Swaps in a nanobody against Immunity protein 8

The target is Immunity protein 8 from Gammaproteobacteria: MNIELLGISSDQLEPSDSGYPEDFENFDVLIELDLCFENHQADSVFFEFYVASPNAVSCRPINCFSPPTLVIEEFDWNVIKNRVAKLLVHANGSNSWTDVATKLSGQIRPVNLSCFPW

The starting nanobody, numbered sequentially along its chain: EVQLLESGGGEVQPGGSLRLSCAASGFTVDFSAMSWYRQAPGKQREWVSTITVTGKIRYAESVKGRFTISRDNAKNTLYLQMSSLRAEDTAVYYCAKSSFSSKGPPSGGQRYWGQGTLVTVKP

Folding the sequences together gives this model.
Amino acid sequence: MNIELLGISSDQLEPSDSGYPEDFENFDVLIELDLCFENHQADSVFFEFYVASPNAVSCRPINCFSPPTLVIEEFDWNVIKNRVAKLLVHANGSNSWTDVATKLSGQIRPVNLSCFPW
Amino acid sequence: EVQLLESGGGEVQPGGSLRLSCAASGFTVDFSAMSWYRQAPGKQREWVSTITVTGKIRYAESVKGRFTISRDNAKNTLYLQMSSLRAEDTAVYYCAKSSFSSKGPPSGGQRYWGQGTLVTVKP
């Protein structure tokens, strides 16, 4: 089944669905994705990843595991959307959210852990 | 508050054209999947077309080649250009926002709907 992007936003921006950081060249923001399998829009699952400038990444705490991050020089929603579109193609043909999360591991991660066996 | 307002419906002869509009407020149209649905008298609401955040477009088989979905992000507006209209296209057309916030109340897959605009195809 193919993956569709139902929504993209960041609670760290105002407005969350189209806002920009105050500094387009120094940012580290959490992006939330609302994903579904095609024709299953009622059964969506949220995924997340960071979008950060190179200098913001270099200032992250040492001795910590890094979260999934897209590194870009300037904050640009069109760049972010295009990179997400390309990424989601790699999860096409999946039959479960576990399969999607495995295929996209390291790039994005699920927000709602209740969708995983724990 | 999310609001959707459809307009552009009316009467048209078979083979004619109409453009429907859906003015959106409370969210940005290219940050959510947007859809058109229609409901003919006595029938269930049926899906017509969707444009996703990434710009992927899908059409119901019954409207492919005749209808075009698009959006104008500067006006925060969704469109449905209808051409080669047929009697069976007569319906109330609804605009819908399909994305939900992870922080909003869980609505069990409910969509935000407009009030609808009537399209009537008559000779």
């Amino acid at each position: 089944m193919n993956i569709e992007l139902l929504g993209i936003s960041s609670d760290q921006l105002e407005p969350s669905d189209s806002g920009y950081p105050e500094d387009f060249e120094n940012f580290d923001v959490l992006i939330e994705l609302d994903l579904c399998f095609e024709n299953h829009q009622a059964d969506s699952v949220f995924f997340e990843f960071y979008v950060a400038s190179p200098n913001a990444v270099s200032c992250r705490p040492i001795n910590c595991f890094s979260p999934p991050t897209l590194v870009i020089e300037e904050f640009d929603w069109n760049v972010i959307k295009n990179r997400v579109a390309k990424l989601l193609v790699h999860a096409n043909g999946s039959n479960s959210w576990t399969d999607v999360a495995t295929k996209l591991s390291g790039q994005i991660r699920p927000v709602n852990l209740s969708c995983f066996p724990w | 508050e999310v609001q959707l307002l459809e307009s552009g419906g009316g009467e048209v002869q078979p083979g004619g054209s109409l453009r429907l509009s859906c003015a959106a407020s409370g969210f940005t149209v290219d940050f959510s999947a947007m859809s058109w649905y229609r409901q003919a008298p006595g029938k269930q609401r049926e899906w017509v077309s969707t444009i996703t955040v990434t710009g992927k477009i899908r059409y119901a088989e019954s409207v492919k080649g005749r209808f075009t979905i698009s959006r104008d992000n500067a006006k925060n507006t969704l469109y449905l250009q209808m051409s080669s209209l047929r009697a069976e296209d007569t319906a109330v057309y609804y605009c819908a926002k399909s994305s939900f916030s992870s922080k909003g109340p869980p609505s069990g897959g409910q969509r935000y709907w407009g009030q609808g605009t009537l399209v009537t195809v008559k000779p």

All structures and outcomes here come from a model's predictions, not from measurements.

Trial 1. What happens when the binder takes R to D at position 58 and S to G at position 98?

Result: Predicted affinity falls sharply, and the start remains the running best. In CDR2, R58 forms salt bridges with target E4 and E38, while S98 in CDR3 hydrogen-bonds to target Q41. The variant cannot be placed reliably. Aspartate may repel the glutamates, though the glycine could also contribute.

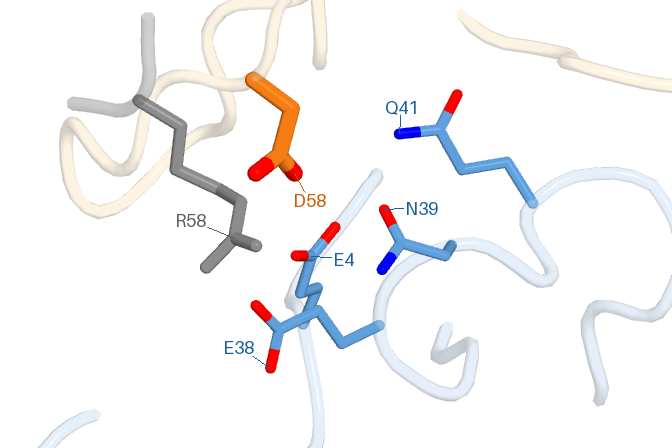
R to D at position 58 beside target E4 and E38, with the old side chain gray, the new orange and target residues blue. These views use one predicted model apiece and draw its polar contacts as dashes; the discussion ignores those that don't recur across predictions.

Trial 2. What about R to Y at position 58, S to P at 99 and S to G at 102?

Result: The model finds binding less likely and settles on no clear pose. Tyrosine cannot replace the salt bridges of binder R58. Both serines only graze the target, so their swaps may act through the shape of CDR3.

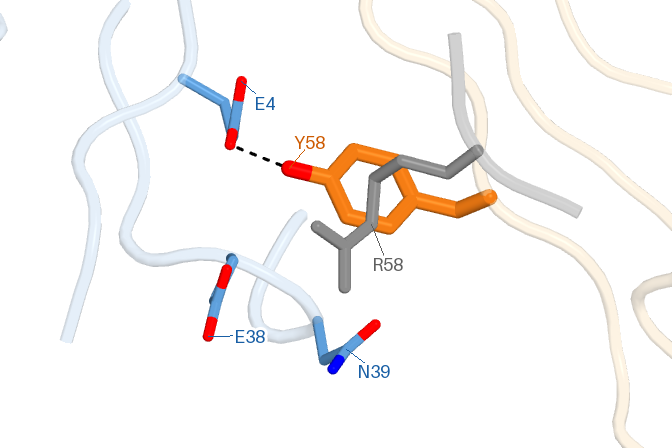
R to Y at position 58, near target E4, E38 and N39.

Trial 3. How do F to L at position 31, V to L at 53 and S to N at 99 fare?

Result: Predicted affinity drops steeply, leaving no dependable pose. In the running best, F31 in CDR1 lies against target I8, D17, S18, W77 and K81, and V53 in CDR2 meets target L5, G7 and K81. Leucine keeps both positions hydrophobic, so shape may matter, although the asparagine's effect cannot be separated.

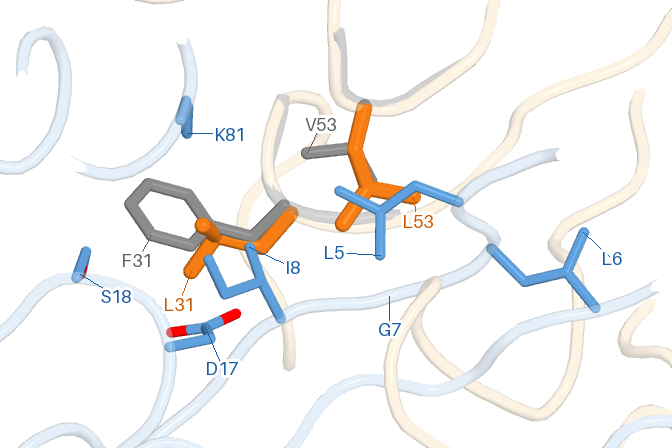
F to L at position 31 and V to L at 53, overlaid on the earlier pose near target L5, I8 and K81.

Trial 4. What follows from Q to Y at position 110 and R to Y at 111?

Result: Predicted affinity is about level, and the swaps are not kept. Binder position 110 has no consistent partner either way, and Y111 gives up the arginine's hydrogen bond to target Q41. That bond seems dispensable, or is offset as binder S98 gains one to the backbone of target L6.

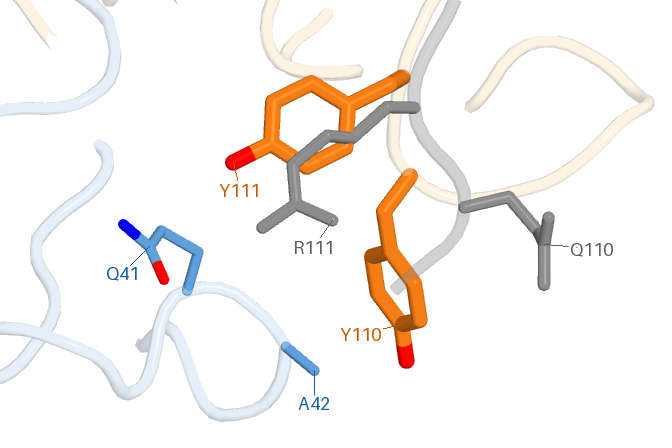
Q to Y at position 110 and R to Y at 111, with target Q41 and A42.

Trial 5. What do D to E at position 30 and S to P at 99 do?

Result: The design is far less likely to bind, by the model, and its placement is uncertain. Binder D30 makes a salt bridge with target K81. Glutamate keeps the charge, so its extra length or proline's constraint on CDR3 may be responsible.

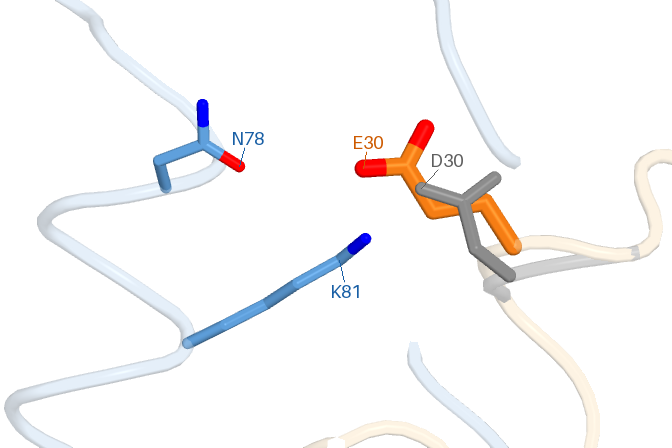
D to E at position 30, overlaid on the earlier pose beside target N78 and K81.

Trial 6. And T to H at position 28, F to S at 31 and R to N at 111?

Result: Predicted affinity falls a long way, with no trustworthy pose. Binder T28 hydrogen-bonds to target D17 and S18, an arrangement histidine may not fit. Small, polar serine is also unlikely to fill the space of the binder's F31 ring.

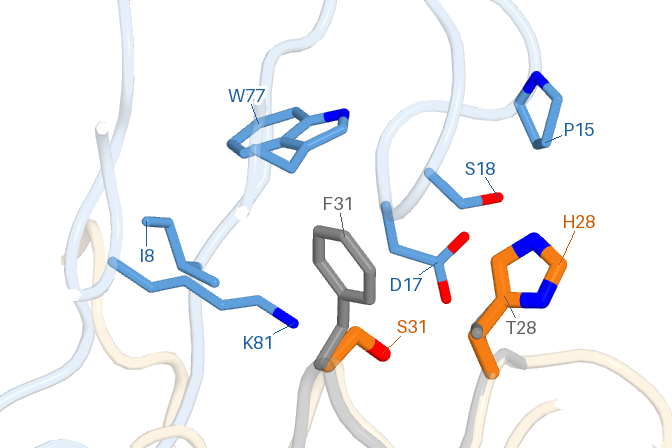
T to H at position 28 and F to S at 31, overlaid on the earlier pose near target D17, S18 and W77.

Trial 7. What comes of S to R at position 98 and S to I at 102?

Result: Binding becomes much less likely in the model, which finds no convincing arrangement. Binder S98 bonds to target Q41, and binder S102 brushes target E32 and F46. The long cation or branched isoleucine may fit poorly, but these contacts leave the cause open.

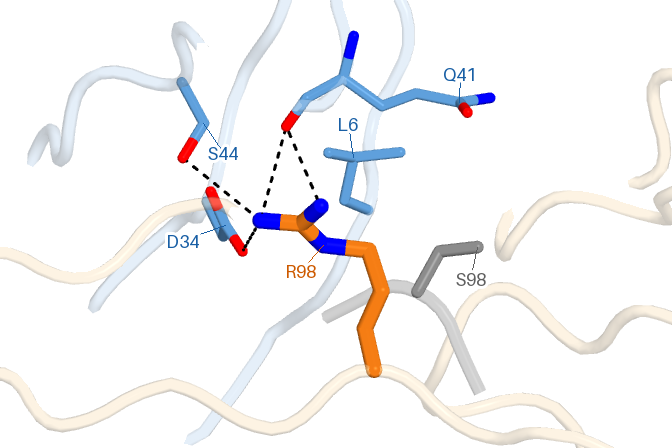
S to R at position 98, near target L6, D34 and Q41.

Trial 8. How about T to L at position 54 and G to R at 109?

Result: Predicted affinity rises sharply, making this the running best. Binder L54 retains threonine's contacts with target L5 and A85 and also reaches K81, plausibly covering this largely nonpolar patch between strand and helix better. Binder R109 only skims target S44 and F46. Neither swap is tested alone, so the credit cannot be divided.

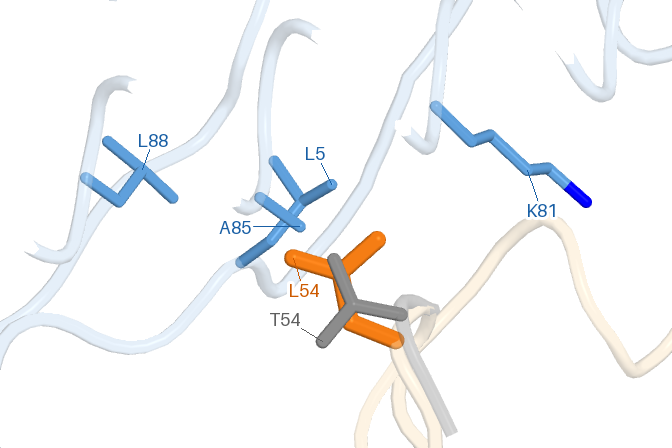
T to L at position 54, among target L5, K81, A85 and L88.

Trial 9. What happens with S to Y at position 98, S to A at 102 and K to R at 103?

Result: The design is more likely to bind, by the model, and becomes the running best. Where serine made only glancing contact, Y98 rests against target L6 and hydrogen-bonds to target D34, a pairing suited to a ring bearing a hydroxyl. Binder A102 still meets target F46 and bonds to target E32 through the backbone. Binder position 103 trades a salt bridge with target D11 for one with E48 and touches target V111, despite nearing the target's own positive R109. Elsewhere, binder K97 gains a salt bridge with target D17, while CDR1 loses some hydrogen bonds.

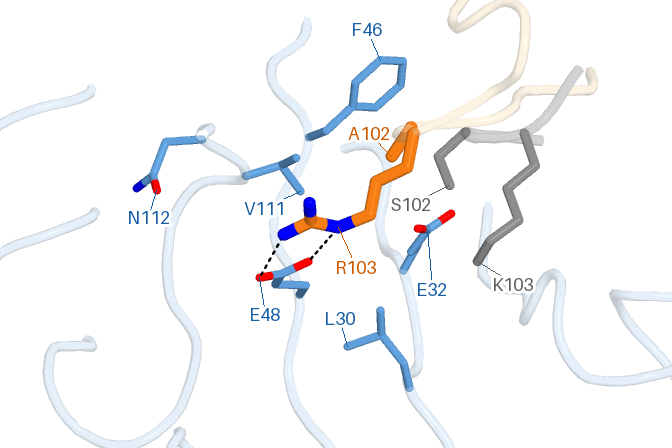
K to R at position 103 and S to A at 102 near target E32, F46 and E48, with the old binder overlaid on the new pose.

Trial 10. What is the effect of K to D at position 97 and F to K at 100?

Result: Predicted affinity falls heavily. Binder D97 loses the salt bridge with target D17. Binder F100 spans target G7 to S9, E32 to D34 and F46, whereas lysine keeps only F46. A broad ring probably suits these strands better, even with acids nearby.

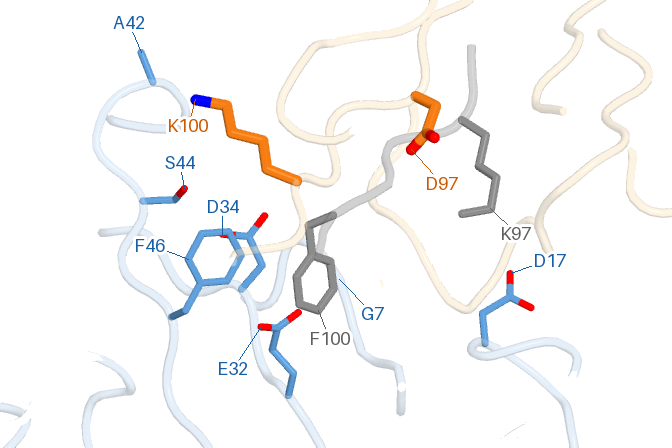
K to D at position 97 and F to K at 100, with target D17, E32, D34 and F46.

Trial 11. What about L to T at position 54 and A to S at 102?

Result: The model rates binding far less likely and cannot place the binder with confidence. Both swaps restore polar starting residues, suggesting that nonpolar packing matters for binder L54 near target L5, binder A102 near target F46, or both.

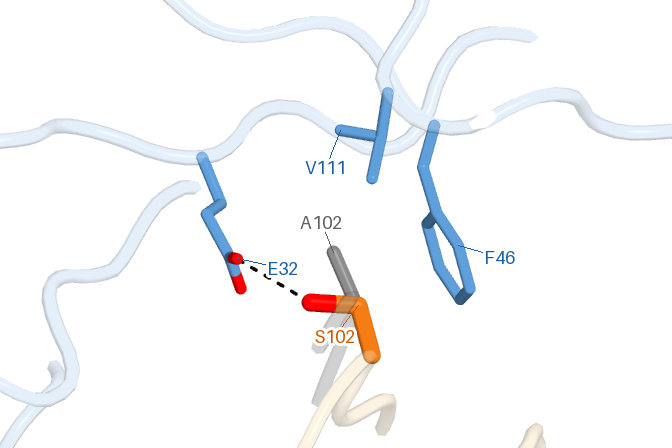
A to S at position 102, beside target E32, F46 and V111.

Trial 12. How do F to I at position 31, A to L at 33 and R to Q at 109 compare?

Result: Predicted affinity declines. Binder positions 31 and 33 lose their backbone hydrogen bonds to target I8 and L6, perhaps because the new shapes displace CDR1. In the running best, binder R109 now forms a salt bridge with target D34, where neutral glutamine offers only hydrogen bonding.

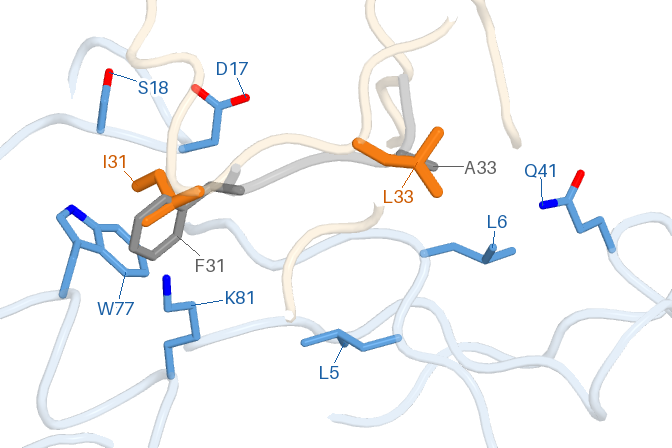
F to I at position 31 and A to L at 33, near target L6, D17, S18 and W77.

Trial 13. What follows K to Y at position 97, Y to F at 98 and R to L at 109?

Result: Binding is much less likely, by the model. None of the new residues holds a lasting contact. Removing the charges and hydroxyl that engage target D17 and D34 is a plausible cause.

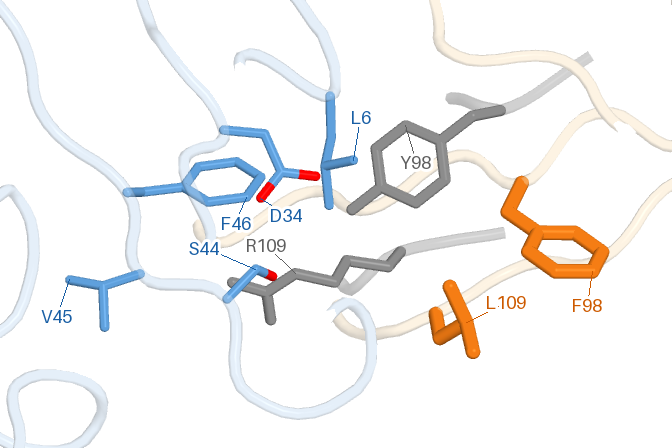
Y to F at position 98 and R to L at 109, with target L6, D34, S44 and F46.

Trial 14. What do L to R at position 54 and Y to H at 98 bring?

Result: Predicted affinity plunges, and no reliable pose emerges. Arginine may be unwelcome on the nonpolar patch at target L5 and A85, and the shorter histidine may fail to span target L6 and D34 as tyrosine does.

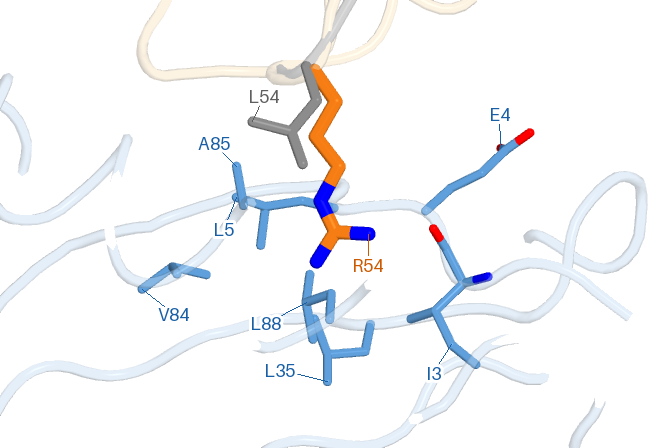
L to R at position 54, overlaid on the earlier pose near target L5, A85 and L88.

Trial 15. What happens with Y to S at position 98, R to K at 103 and R to G at 109?

Result: Predicted affinity falls, and the running best stands. These starting residues touch the target only lightly, and the salt bridges to target D34 and E48 disappear. This supports the value of the replaced residues as a group.

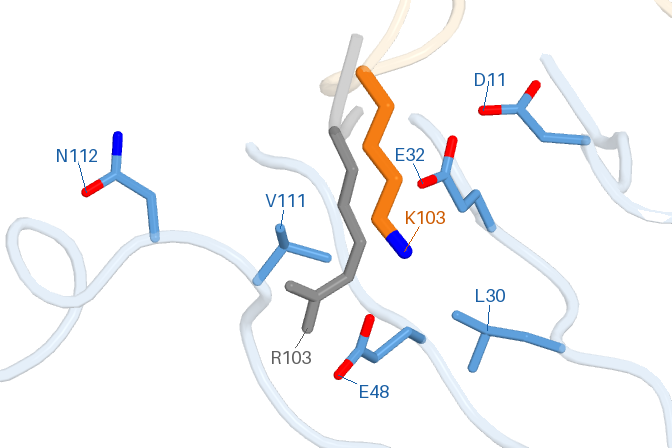
R to K at position 103, near target D11, E32, E48 and V111.

The overall best comes from trial 9, carries L54, Y98, A102, R103 and R109, and has far higher predicted affinity than the start: EVQLLESGGGEVQPGGSLRLSCAASGFTVDFSAMSWYRQAPGKQREWVSTITVLGKIRYAESVKGRFTISRDNAKNTLYLQMSSLRAEDTAVYYCAKYSFSARGPPSGRQRYWGQGTLVTVKP

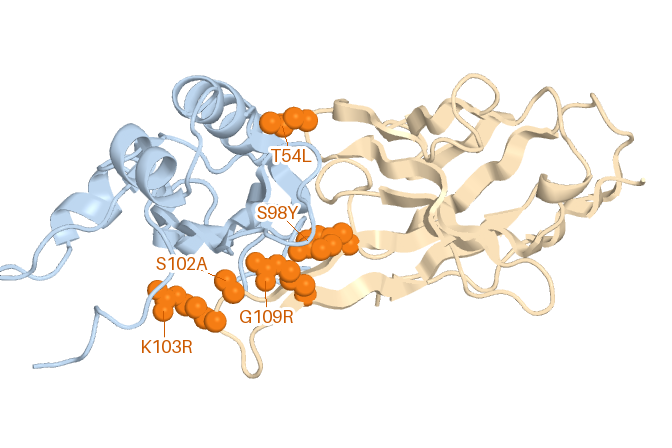
The final complex, with the target pale blue, the binder pale orange and side chains that differ from the start as orange spheres.

What does this target want from a binder? The predictions favor backbone pairing with target L5, L6 and I8, supplied by binder V53, A33 and F31. Around it they favor nonpolar packing: aromatic rings at binder positions 31 and 100, leucine at 54 and a small alanine at 102.

They also favor a CDR3 that complements the target's acids, with binder K97 facing D17, R103 facing E48, and Y98 and R109 facing D34. Outside that loop, binder D30 pairs with target K81, and binder R58 bonds to target N39 and Q41.

Because the swaps come in groups, individual preferences remain inferences. With that caution, the predictions argue against acids at binder positions 58 and 97, charge at 54, proline at 99, and removing the rings at 31 and 100.